Ranked variants of a minibinder against Immunity protein 50

The starting design, a 78-residue minibinder, laid three strands and their neighbouring loops against a largely β-sheet face of Immunity protein 50 from Mucilaginibacter. All structures and effects on binding described here were computed, not measured.

Starting design: MITIDDFAEYVYDRLVDKPYDDEVYEEVREELAEFVENDEELEGVSLFPMESGKGVKVTYIFKDGRIQVVLVPLRKRR

Target: MDKIYDILLGNTKIGTTGFENADPPMGVVLGKISFIADIFDYSFFRDYCVNNDIGFQEDNVLKLIATNEVPDLHVFDVSGLEIKGLAATISGMDDDEYLITVEGIPYPFYEEEFPHHFKAYFKTGTN

Folding the sequences together gives this model.
């Protein structure tokens, strides 16, 4: 819950996230990206997707981008353990709030790494 | 059959020009979950508002493991 995760694109750290939001039944975790440099913006990710044949939604007026699966996008905890799922994506608009999403994280890893998200979701199902 | 564009338009229509409201978002999530139950390809749909209020991130999870993300801007179109 209070952990900070490192976001890498290839071997380059681009920022961090706290993975503050989740959808546990789908193995989803997501959070805001704190970028390490100003170069990581709409133009950067649009050019990255074009140059790497990554599918994406974009609107250049809104500076909106939402990527499909990005194979070289990786997220690690402080010990170097990868938070690995079926897909990782980046989305954002107006060069403001960017989100990192990891989807399809398998169990029991999801429950072990994100017990707070797991318990918060399933506590609402208690009588 | 409901398409990804239909889901996104529904989300837009329900949330445009409104401040964030937990109850409205939960209602929309429940409605989307109902649509997904009747869909042959989707496993789930997640709905996450941007803190800025400028948009909402909709994540579509398919039964075959694919994921598609659509960021729905919440600005008036007119």

On the binder's first strand, Ser46 hydrogen-bonded to target Asp23, and Phe48 lay against target Asn21, Ala22 and Leu30. The following loop formed salt bridges, from Glu51 to target Lys32 and from Lys54 to target Asp94 and Asp96. The second strand contributed Lys57 and Ile61, and the third a nonpolar row of Ile67, Val69, Leu71 and Pro73. Each round edited the best design so far, termed the incumbent.

In round 1, Leu71Ser caused a large predicted loss. Leucine had rested against target Leu64, Gly92 and Met93, with a backbone hydrogen bond to target Gln57. The variant could not be placed reliably, but a small hydroxyl side chain would probably leave this nonpolar patch uncovered.

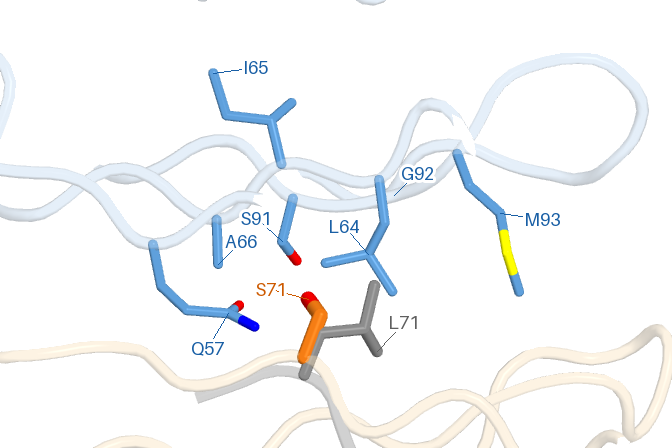
Binder edit Leu71Ser, with the old side chain in gray, the new one in orange, and target residues including Gln57, Leu64 and Met93 in blue. Each close-up shows one of several predicted models, with close polar atoms joined by dashes; a bond that most other predictions lack is treated as absent in the text.

Round 2 tested Leu71Arg, and predicted affinity fell sharply. No dependable binding mode emerged. Arginine is long enough to reach the patch that leucine covered, but burying its charge beside target Leu64 would presumably be costly.

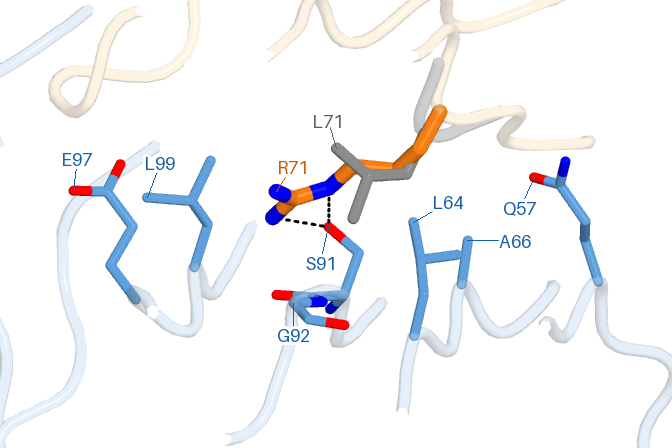
Leu71Arg near target Gln57, Leu64, Gly92 and Glu97.

Val45Leu, in round 3, left predicted binding about the same. This first-strand valine only grazed target Asp23, and leucine made no lasting contact, so the added bulk apparently went unused.

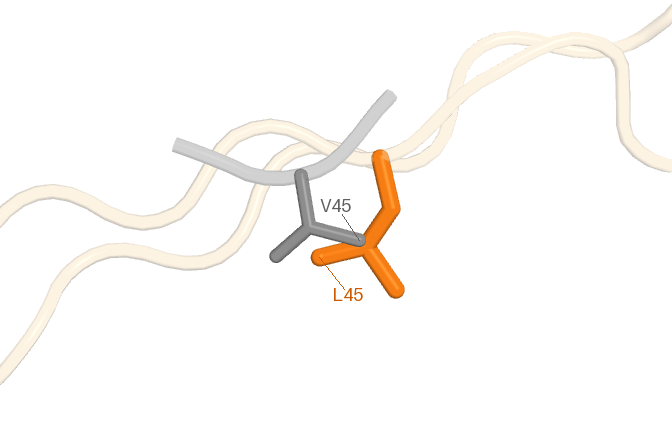
Val45Leu, with no target residue near enough to draw.

Round 4 introduced Ile67Gln + Val69Ile, which was predicted to bind worse. The original third-strand residues had met target Ala87 and Thr89, respectively. Added polarity at one position or added bulk at the other may have disturbed the fit, but the variant's placement was uncertain and neither edit was tested alone.

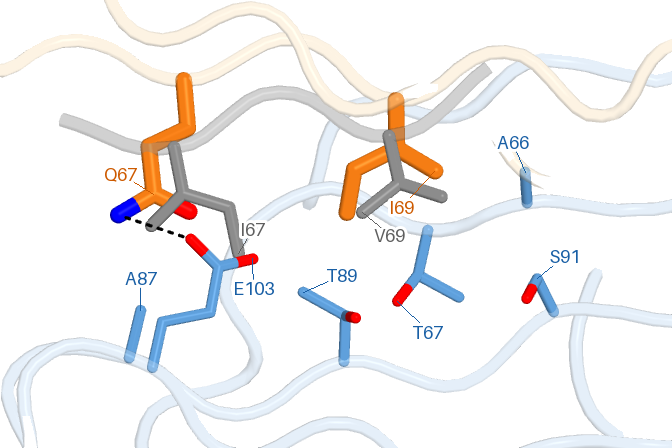
Ile67Gln + Val69Ile opposite target Ala66, Ala87, Thr89 and Glu103.

In round 5, Phe48Tyr + Leu71Tyr was expected to hurt binding. These edits put phenolic groups where nonpolar side chains had met target Leu30 and Leu64. Crowding or an unsatisfied hydroxyl could account for the loss, although no trustworthy complex was available to show either.

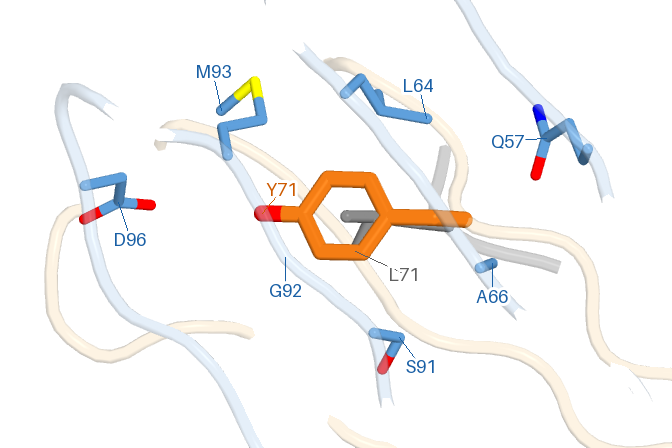
Leu71Tyr beside target Gln57, Leu64, Gly92 and Met93.

With Phe48Trp + Glu51Arg in round 6, predicted affinity fell. The new contacts could not be assigned. Tryptophan may have been too large for the site at target Asn21, Ala22 and Leu30, while arginine replaced the acidic partner of target Lys32 with a like charge.

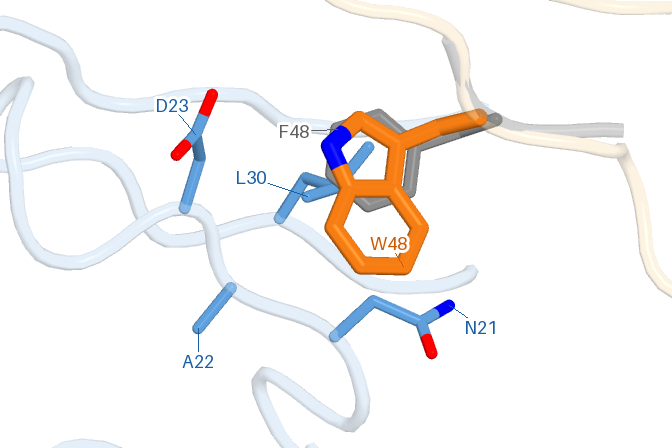
Phe48Trp at target Asn21, Ala22, Asp23 and Leu30.

Round 7 combined Val45Ala + Ile67Val for a large predicted gain, and this variant became the incumbent. Ala45 only brushed target Asp23 and Met26. Val67 retained the contact with target Ala87, reached target Glu103 and formed a backbone hydrogen bond to target Glu69. Nearby, binder Lys57 gained a hydrogen bond to target Thr89 and contact with Ser91, and binder Gln68 met target Asn68. A shorter β-branched side chain may have let the third strand settle closer, but the gain belongs to the two edits together.

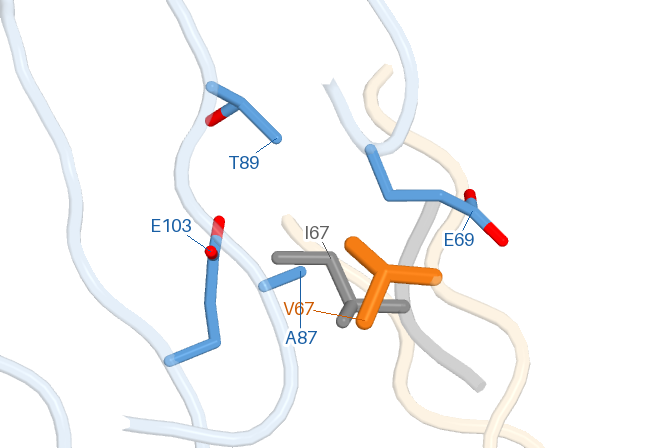
Ile67Val among target Glu69, Ala87, Thr89 and Glu103.

In round 8, Leu71Lys + Pro73Leu was predicted to bind far worse than the new incumbent. Leu71 and Pro73 had jointly covered target Leu62, Leu64, Gly92 and Met93, whereas the variant found no reliable placement. A charge on this patch is a plausible cause, as with arginine, though losing the rigid proline may also have mattered.

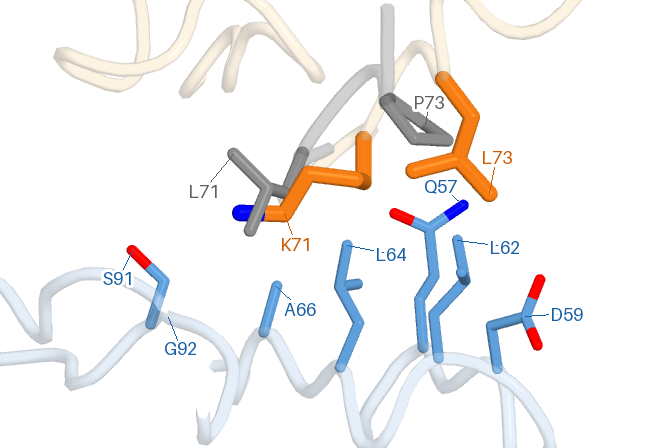
Leu71Lys + Pro73Leu near target Gln57, Asp59, Leu62 and Leu64.

Lys57Gln, in round 9, was predicted to boost binding and was carried forward. On the second strand, lysine had touched target Leu30 and Ser91 and hydrogen-bonded to Thr89, Ser91 and Thr101. Glutamine kept the bonds to Ser91 and Thr101. Elsewhere, binder Glu51 gained packing against target Lys32, and binder Thr59 traded its hydrogen bond to target Glu103 for simple contact. The contacts alone do not explain the gain; a neutral amide may be cheaper to bury among these hydroxyls than a charged amine.

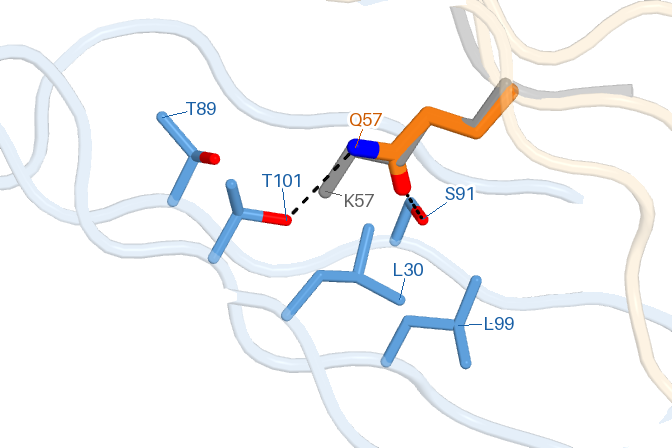
Lys57Gln facing target Leu30, Thr89, Ser91 and Thr101.

Round 10 tested Gly44Glu + Leu71Gln, giving a predicted loss. Glu44, on the first strand, leaned on target Met26, which glycine had scarcely reached. Gln71 kept the backbone bond to target Gln57 and the contact with Leu64, and added a hydrogen bond to Ser91, but left Gly92 and Met93. Binder Ser46 also lost its bond to target Asp23. The new contacts seemingly did not repay these losses.

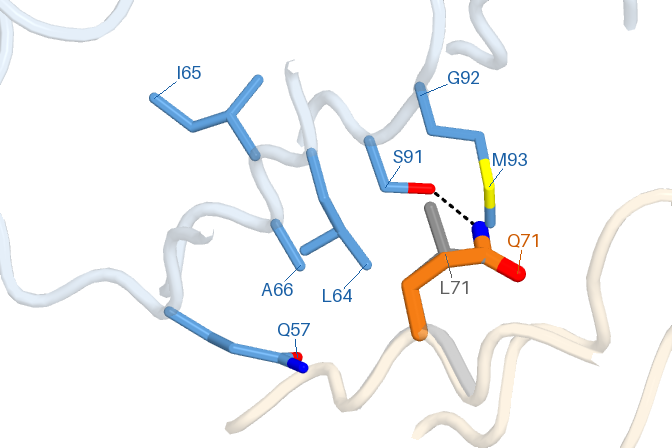
Leu71Gln with target Gln57, Leu64, Ser91 and Met93.

In round 11, Thr59Tyr was predicted to diminish binding greatly. The second-strand threonine had touched target Glu103, and tyrosine extended over Thr89 and Thr101 as well, while binder Glu51 came near the like charge of target Glu97. These contacts do not readily explain so large a loss, though the ring may have wedged the two sheets apart.

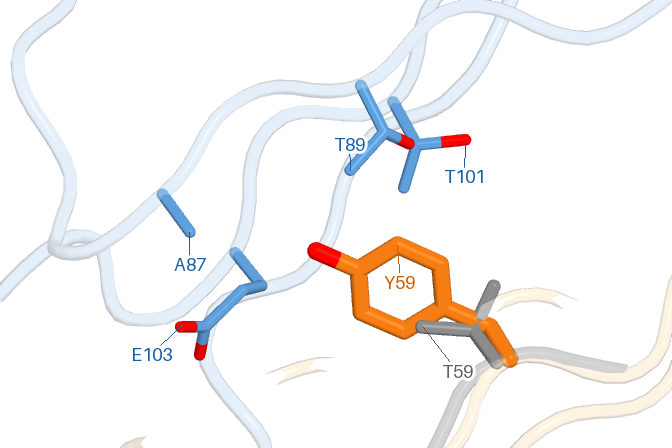
Thr59Tyr over target Ala87, Thr89, Thr101 and Glu103.

Glu26Arg + Glu31Arg, in round 12, made no appreciable difference to predicted affinity and was not retained. Both positions lay on the binder's second helix and had no persistent target contact before or after, which probably explains the tolerance of reversed charges.

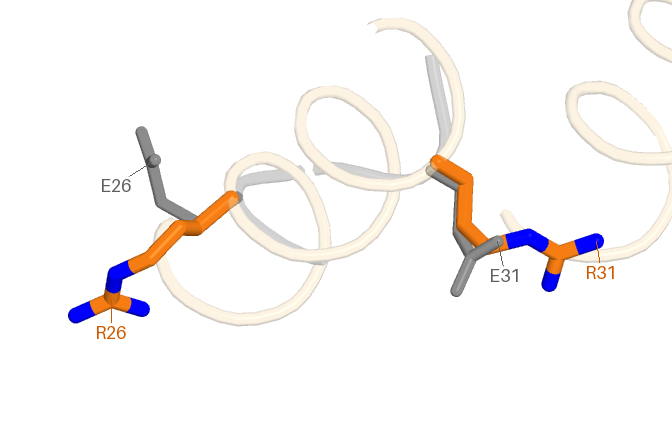
Glu26Arg + Glu31Arg, with no target residue within drawing range.

In round 13, Phe48Met was predicted to bind about as well as the incumbent, which stayed in place. Phenylalanine had contacted target Asn21, Ala22, Val28 and Leu30; methionine contacted Ala22, Asp23 and Leu30, and binder Ile61 lost touch with target Glu103. A flexible nonpolar chain thus appeared able to stand in for the ring.

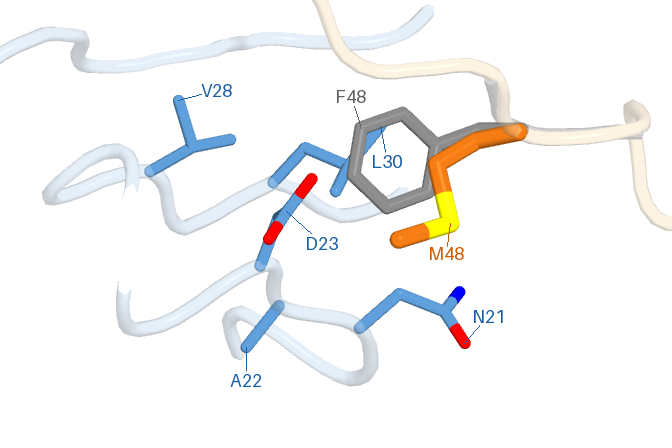
Phe48Met against target Asn21, Ala22, Asp23, Val28 and Leu30.

Round 14 paired Glu51Lys + Gln57Tyr, and predicted affinity fell steeply. Lys51 kept the backbone bond to target Glu97 but forfeited the salt bridge to target Lys32. Tyr57 lay against target Ser91, Glu97 and Leu99, exchanging the hydrogen bonds to Ser91 and Thr101 for one to Glu97. Binder Ser52 shifted its bonding from target Glu97 to Asp96. The broken charge pair, the bulky ring or both could have been responsible.

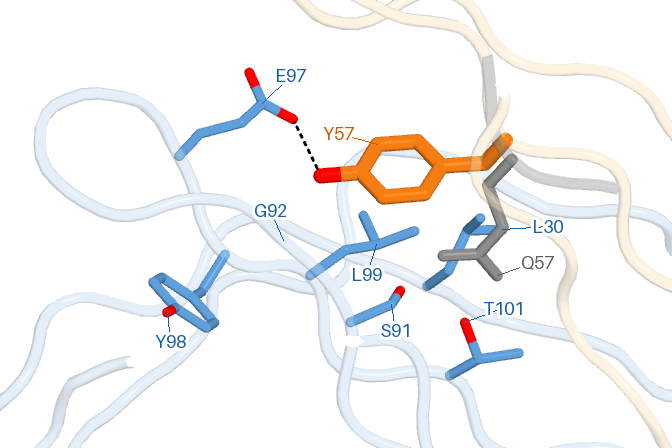
Binder Gln57Tyr near target Ser91, Glu97, Leu99 and Thr101.

Ser46Leu + Val69Tyr, in round 15, brought a large predicted loss. Leu46 still touched target Asp23 but could not supply serine's hydrogen bond. Tyr69 reached target Thr89 and Thr101, where valine had met Ala66 and Thr89. Binder Phe48, Gln68 and Leu71 lost contact with target Val28, Asn68 and Met93, respectively, suggesting a shift across the interface.

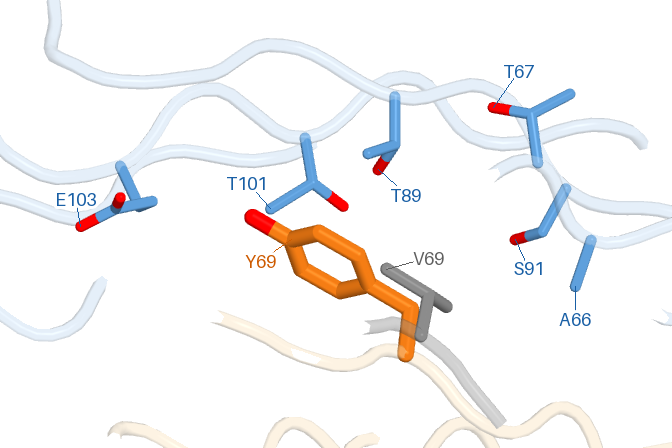
Val69Tyr beside target Ala66, Thr89 and Thr101.

In round 16, Leu71Ile left predicted binding essentially unchanged, and leucine was kept. Isoleucine preserved the backbone bond to target Gln57 and the contacts with Leu64 and Gly92, and added Ala66 and Ser91. Both it and binder Pro73 lost target Met93. Similar size and nonpolar character probably made this an even exchange.

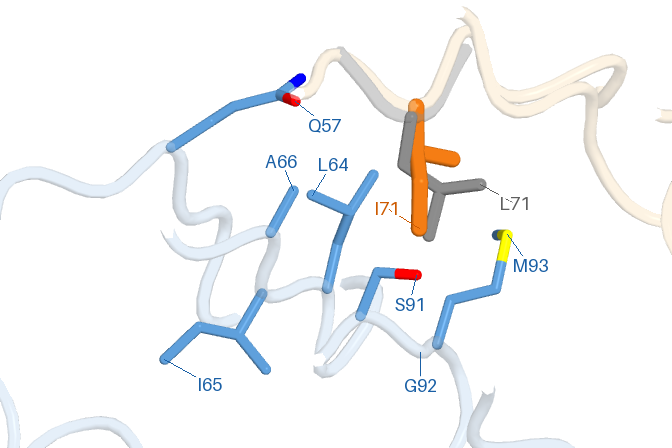
Leu71Ile among target Gln57, Leu64, Ala66, Ser91 and Gly92.

The best design overall was the round 9 variant, Val45Ala + Lys57Gln + Ile67Val. It was predicted to bind far better than the start, and its interface was modelled with confidence.

Final design: MITIDDFAEYVYDRLVDKPYDDEVYEEVREELAEFVENDEELEGASLFPMESGKGVQVTYIFKDGRVQVVLVPLRKRR

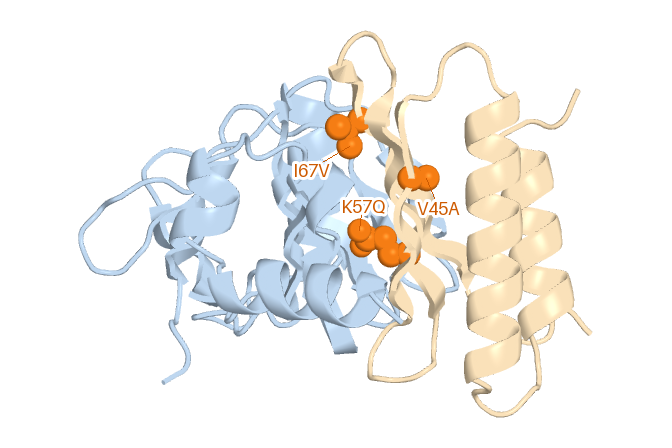
The final complex, with the target in pale blue, the binder in pale orange, and the side chains from Val45Ala, Lys57Gln and Ile67Val as orange spheres.

For this target, the predictions favored medium-sized nonpolar side chains at two binder positions: leucine or isoleucine at 71, against the patch around target Leu64, and phenylalanine or methionine at 48, against target Ala22 and Leu30. Across the target's sheet they favored compact residues, namely Thr59, Val69 and Val67 (the last assessed together with Ala45), and neutral glutamine at 57 to bond with target Ser91 and Thr101. The best design also kept the hydroxyl of Ser46 for target Asp23, the acid of Glu51 for target Lys32 and the amine of Lys54 for target Asp94 and Asp96, although none was tested in isolation. The predictions disfavored polar or charged residues at 71 and tyrosine at 59, and, on the weaker evidence of paired edits, larger aromatic side chains at 48, 57, 69 and 71.